# Side-chain changes in a nanobody designed against SpoVG

The target was the SpoVG protein of *Sporolituus thermophilus* DSM 23256.

Target sequence: MMKITSVMFKKANRQQEKLPGVIAIANIEIENAIVIRDVLFGKYPDDSNKYFLRFPRRKSQIGFYLVAYCISKEIHEQVIAQVIEAWQRIDTNEFEQEGKTVVEIV

The site ran from strand residues R54, R57, K59, F64 and L66, through a loop spanning Y69 to S72, to helix residues K73 and H76. It combined positively charged side chains with hydrophobic patches. The binder was a nanobody of 113 residues.

Starting sequence: QVQLVESGGGLVQPGRSLRLSCAASGYKLSDYITAWYRQAPGKQRELVASILYDDYIDYADSVKGRFTISRDNGKNTVYLQMNSLKPEDTAVYYCNVPGPKYWGQGTQVTVSS

A model of the two together, with the target as the first chain:
Amino acid sequence: MMKITSVMFKKANRQQEKLPGVIAIANIEIENAIVIRDVLFGKYPDDSNKYFLRFPRRKSQIGFYLVAYCISKEIHEQVIAQVIEAWQRIDTNEFEQEGKTVVEIV
Amino acid sequence: QVQLVESGGGLVQPGRSLRLSCAASGYKLSDYITAWYRQAPGKQRELVASILYDDYIDYADSVKGRFTISRDNGKNTVYLQMNSLKPEDTAVYYCNVPGPKYWGQGTQVTVSS
């Protein structure tokens, strides 16, 4: 099982808030070793118990490219489950006041 | 063995439509990301559409509104419906599974009067 070791949640910026269902931006630390920044974290509008992650991509002159991604559905499900668990444990006051908060997963 | 087979390319006039297919064997497309790339002569290969395992879809700005990616899990096939084709869409189109790095051989699309 791929282990998420911490998640920083940040409030979405004005452009990101226009994306349906986005509730925060997540910086995900994997195995105390790798951080993937700027992952969109959200909730489907018509399913209040179903969350999503959207990993970053970059536009280029001729298209776009994937910056980071989970290689399979199984891995994606492992990652999002841990992010959801972390989200449920945030310091809500810190998130609202500071615009960001970190949850460490032990 | 894992195989990806593209089909549906051809020569068409501007404004017409084509539907490309990418049929997979040896694994389930619904477990991975599938992407369509294209490469015109003398240009770099570009990613034009992708569909994730949860049906999230992305498009390059140059094809948004004209191309539609979709997946039929029962047929283990990903499609690219290309409407309102322009000469600029002329390229070899490849399907790709980025995680395990599977590639098809490509199918030629030519848009010319």

Residues were numbered sequentially along each chain, without an antibody numbering scheme. All structures and binding effects here were computed, and only experiments could confirm them. Each variant was built on and compared with the working design, meaning the best so far, which stayed in place unless a replacement is stated. Swaps always refer to the binder.

## The CDR2 face and the CDR3 loop

Y53N+Y56E+Y59W, all in CDR2, was predicted to diminish binding sharply. Binder Y53 had lain against target S72, K73 and H76, hydrogen bonding to H76 and the C70 backbone, while binder Y56 had rested on target R54. Binder Y59 had only grazed target F64. The variant could not be placed reliably on the target. Trading aromatic rings for smaller polar groups plausibly removed useful surface, but no single swap could be blamed.

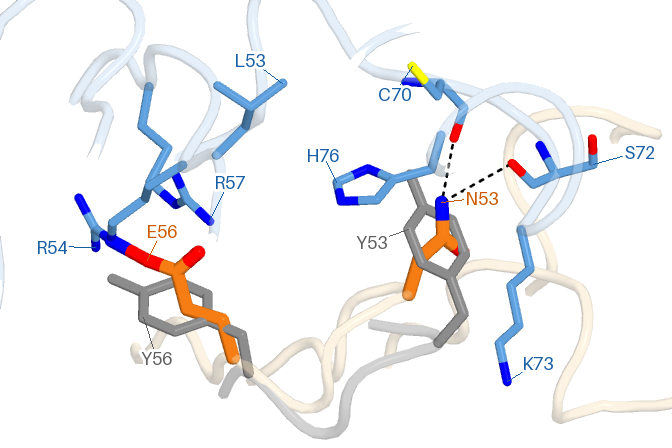
Y53N and Y56E near target R54, C70, S72, K73 and H76, with old side chains in gray, new ones in orange and target residues in blue. The close-ups each come from a single predicted structure, whose polar contacts are dashed; the text counts only contacts that most of the models share.

P98M, in CDR3, was favored by the calculation and became the working design. The proline had packed against target Y69, and methionine kept that contact while also reaching target L66. Its long, flexible, nonpolar side chain probably covered this hydrophobic patch more fully.

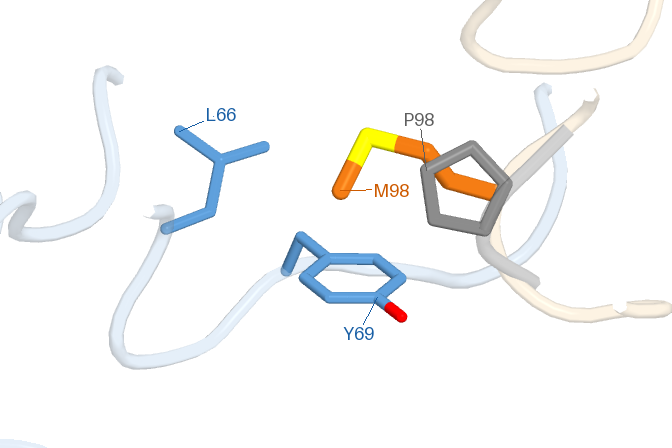
P98M beside target L66 and Y69.

With Y56L+D58R in CDR2, the modelled interface deteriorated severely. No dependable pose emerged to show the new contacts. Binder D58 had formed a salt bridge with target R57 and touched target F64, so an arginine there would put one positive charge against another. That was a likely cause, although the binder's Y56 ring was removed from target R54 at the same time.

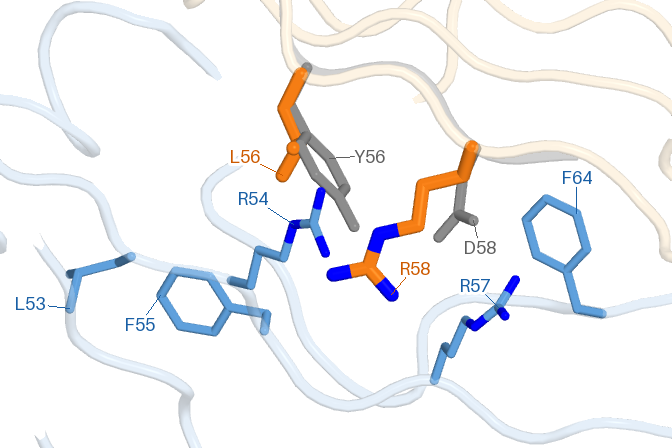
Y56L and D58R near target R54, R57 and F64.

Y59L left predicted binding essentially unchanged. Both tyrosine and leucine lay at the fringe of target R57 and F64, suggesting that this CDR2 position had little need of an aromatic ring.

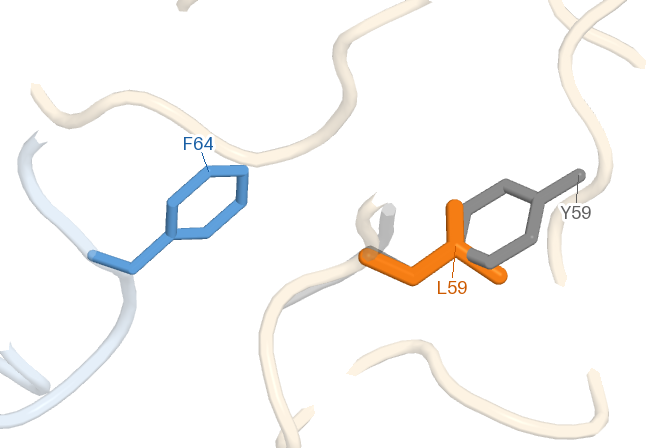
Y59L near target F64.

The calculation disfavored G99E in CDR3. The glycine had only skimmed target Y69 and I71. The glutamate variant made a backbone hydrogen bond to target Y69, but neighboring binder M98 no longer packed on that ring. Glycine may have allowed a loop shape that seated the methionine better.

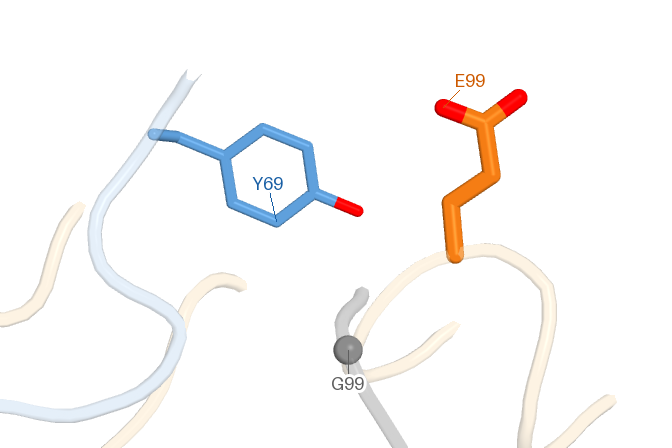
G99E beside target Y69, with the old binder laid onto the new pose.

## The margins of the site

S30E+S50T+P100V was predicted to boost binding, and all three swaps were carried forward. In CDR2, threonine packed against target F64, which serine had hardly reached, presumably helped by its extra methyl group. In CDR3, valine brushed target I71, where proline had made no lasting contact. In CDR1, glutamate remained as marginal to target K73 as serine had been, while unchanged binder Y32 gained packing on target I71. Better hydrophobic coverage was a reasonable explanation, though the contributions could not be separated.

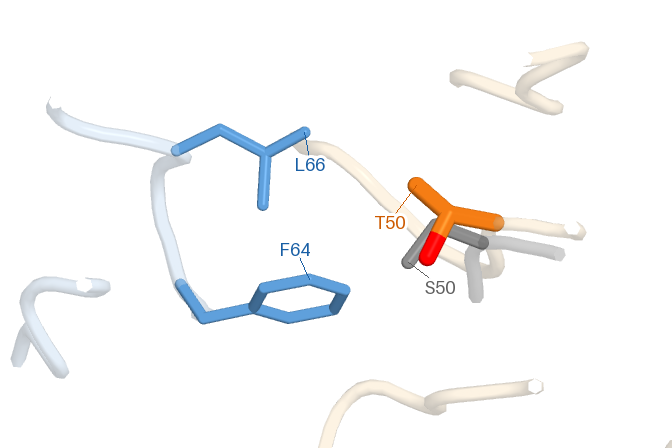
S50T near target F64 and L66.

V100T made no appreciable difference to the modelled interface. Threonine, similar to valine in shape but more polar, lost the faint contact with target I71. That contact evidently mattered little.

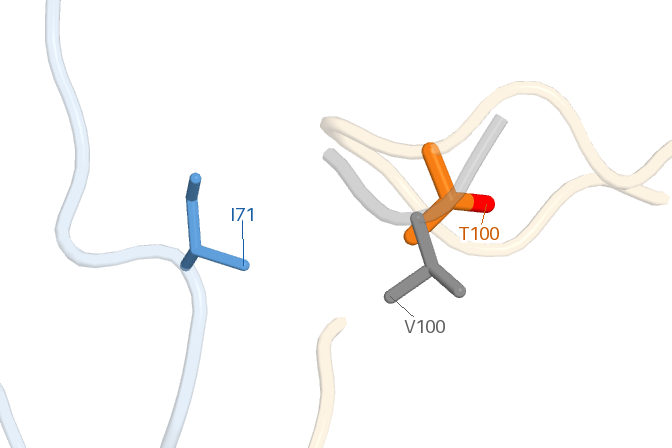
V100T near target I71.

D31N, in CDR1, was likewise neutral in the calculation. Both residues hydrogen bonded to target K73 from backbone to backbone, which would explain why the side chain's negative charge was dispensable.

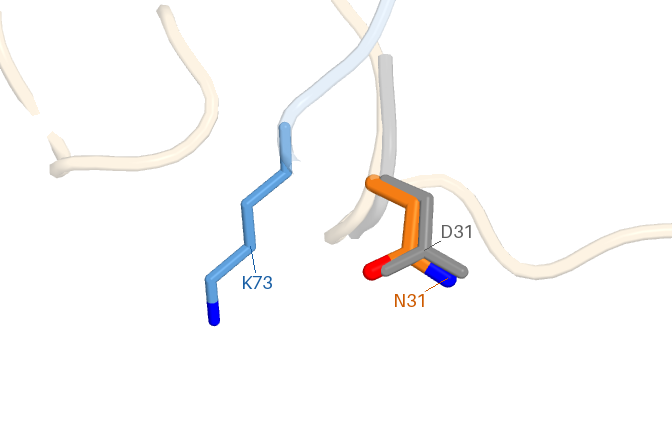
D31N beside target K73.

Y59P was strongly disfavored by the calculation. The tyrosine's own slight contact with target F64 vanished, but the effects spread further. Binder L47 and T50 came away from target F64, and binder Y32 from target I71. New packing of binder L52 on target R54 and binder D54 on target Y44 did not compensate. Since leucine had been tolerated, the likely problem was proline's constrained backbone and missing amide hydrogen, which could distort the strand following the CDR2 turn.

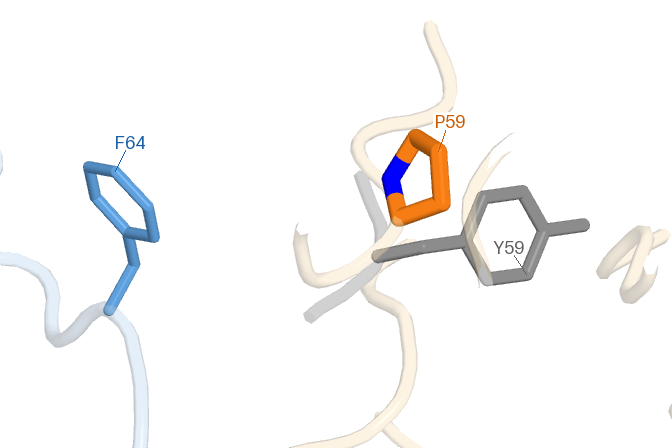
Y59P near target F64.

## CDR1 and the contacts along the target loop and helix

Y32V+Y53L+Y59W was predicted to diminish binding greatly. Binder Y32 had covered target I71 and S72, whereas the smaller valine scarcely reached I71. Leucine at binder position 53 still packed on target C70, S72, K73 and H76, but its side chain could not form the tyrosine's hydrogen bonds. A backbone hydrogen bond from binder W59 to target R57 and packing of binder D54 on target Y44 appeared, without offsetting the combined losses.

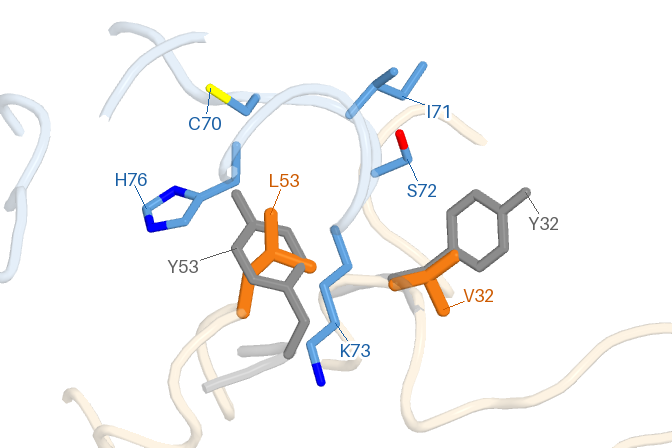
Y32V and Y53L near target C70, I71, S72, K73 and H76.

With Y53F alone, the modelled interface deteriorated. Phenylalanine preserved the ring's packing on target S72, K73 and H76, but the hydrogen bonds to H76 and the C70 backbone disappeared, and binder Y32 slipped off target I71. Because only a hydroxyl had been removed, this variant gave the clearest evidence that the group helped anchor the binder.

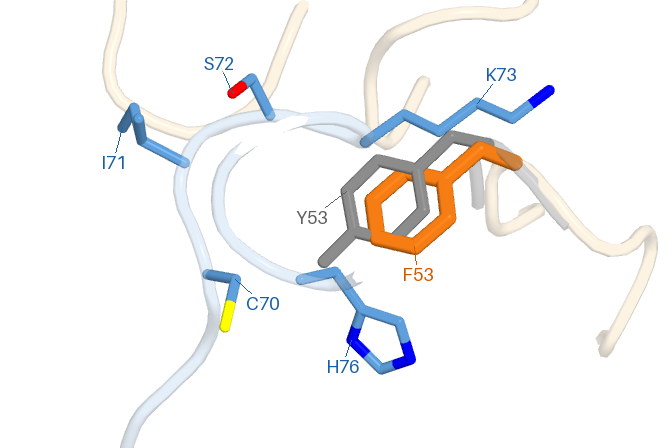
Y53F among target C70, I71, S72, K73 and H76.

For D31G+Y32W+Y53R, predicted binding fell steeply. The variant had no trustworthy pose, so any explanation rested on the old contacts. Arginine removed the anchoring tyrosine and would bring positive charge close to target K73. Tryptophan might have crowded target I71 and S72, and glycine might have loosened the backbone that bonded to K73.

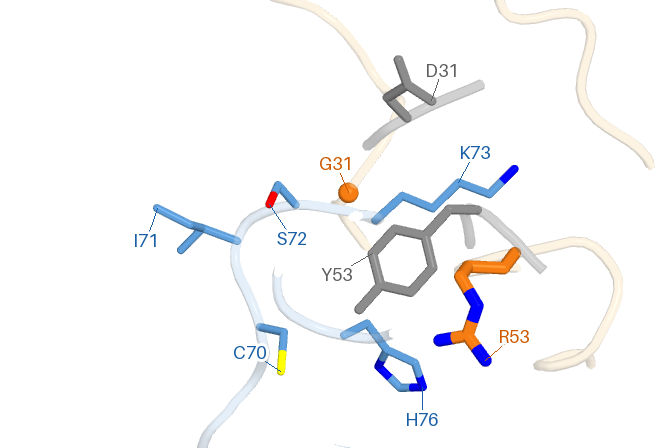
D31G and Y53R near target C70, I71, S72, K73 and H76.

I33L, in CDR1, was heavily disfavored by the calculation. Isoleucine had packed on target Y69, whereas leucine contacted target L66 instead. The two are equal in size and similarly hydrophobic, so the result pointed to shape: branching next to the backbone apparently suited the fit against Y69.

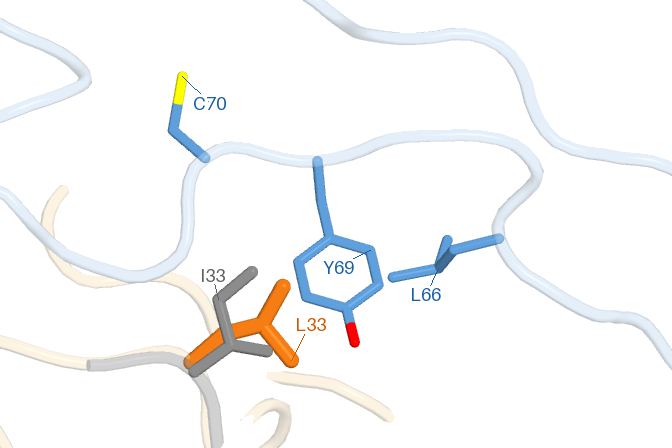
I33L near target L66, Y69 and C70.

## CDR3 and the acidic residues of CDR1 and CDR2

D31S+M98P+G99D was predicted to diminish binding. Serine kept the backbone hydrogen bond to target K73. The restored proline packed on target L66 and Y69 and made a backbone hydrogen bond to Y69, while the aspartate both touched and hydrogen bonded to Y69. Elsewhere, binder Y53 lost its hydrogen bond to target H76. The local contacts did not explain the decline, although it agreed with the earlier preferences for binder M98 and G99.

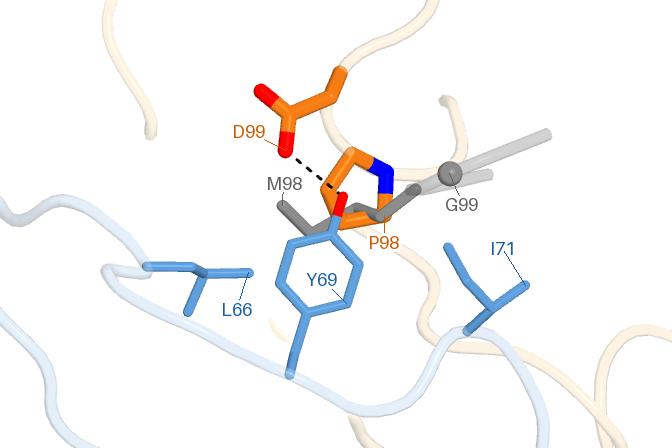
M98P and G99D near target L66, Y69 and I71.

The modelled interface deteriorated markedly with E30D+D54G+M98N. Binder D30 gained a salt bridge to target K73. Glycine at binder position 54 gave up the salt bridge to target R54 and bonded to target Y44 through its backbone. Asparagine at position 98 stayed on target Y69 and hydrogen bonded to the I71 backbone, but no longer covered L66. Binder Y53 again lost its bond to target H76. The new polar contacts apparently could not make up for these combined changes.

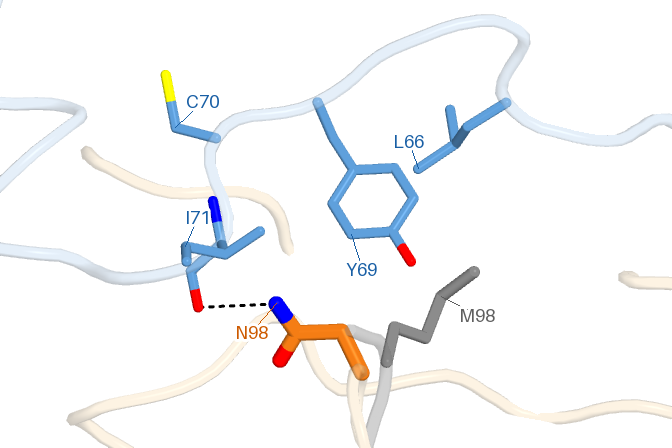
M98N near target L66, Y69, C70 and I71.

The calculation favored L52D+D58E in CDR2, and this variant became the working design. Neither leucine nor aspartate at binder position 52 contacted the target consistently. The longer glutamate at position 58 kept the salt bridge to target R57 and the packing on R57 and F64. Meanwhile, binder T50 left target F64, and binder D54 lost its bonds to target Y44 and R54. The contacts therefore did not account for the gain. Added negative charge near a basic surface, or a better reach to R57, remained possibilities.

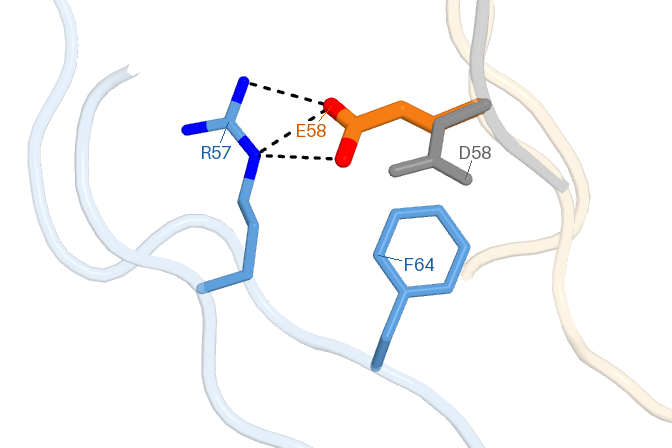
D58E beside target R57 and F64.

D54E+M98N+V100R lowered predicted binding. Binder D54 had by then been only grazing target H76. Glutamate packed on H76 and formed a salt bridge with target K50, but also approached the like charge of target E77. Asparagine at binder position 98 packed on and hydrogen bonded with target Y69 and I71, again abandoning L66. Arginine remained as peripheral to target I71 as valine had been, and binder Y53 gained packing on target C70. Charge repulsion and the uncovered L66 may have outweighed the additions.

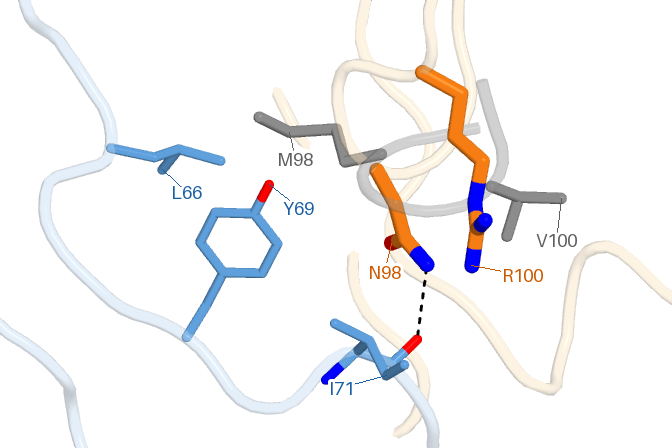
M98N and V100R near target L66, Y69 and I71.

## The interface as a whole

The best design carried S30E+S50T+L52D+D58E+P98M+P100V. It had a confidently modelled interface and was predicted to bind far better than the starting nanobody.

Final sequence: QVQLVESGGGLVQPGRSLRLSCAASGYKLEDYITAWYRQAPGKQRELVATIDYDDYIEYADSVKGRFTISRDNGKNTVYLQMNSLKPEDTAVYYCNVMGVKYWGQGTQVTVSS

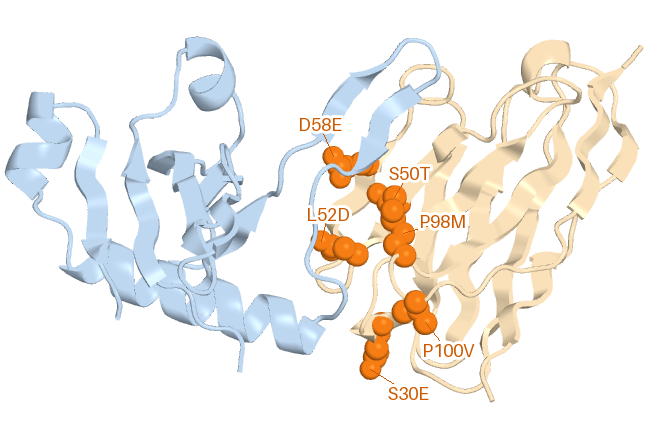
The final complex, with the target in pale blue, the binder in pale orange and side chains differing from the start as orange spheres.

The predictions favored a binder that joined hydrogen bonds at the target's helix to close packing along its loop and acidic groups facing its basic strands. Single swaps gave the firmest support to tyrosine at binder position 53, whose hydroxyl bonded to target C70 and H76, and to I33 and M98 on the Y69 and L66 patch, with glycine at position 99. Combined swaps suggested keeping binder Y32 on target I71 and S72, Y56 on target R54, and an acid at position 58 against target R57. The binder's framework also placed L47 and A60 on target F64 and D61 against target K59, though these were never varied.

Binder positions 31, 59 and 100 tolerated the conservative swaps tried there alone. The calculations argued against proline at 59, leucine at 33 and replacement of Y53, and less directly against positive charge at 58 or a polar residue at 98. Extra hydrogen bonds and salt bridges did not improve predicted binding in variants that also gave up hydrophobic packing or the Y53 bond to target H76.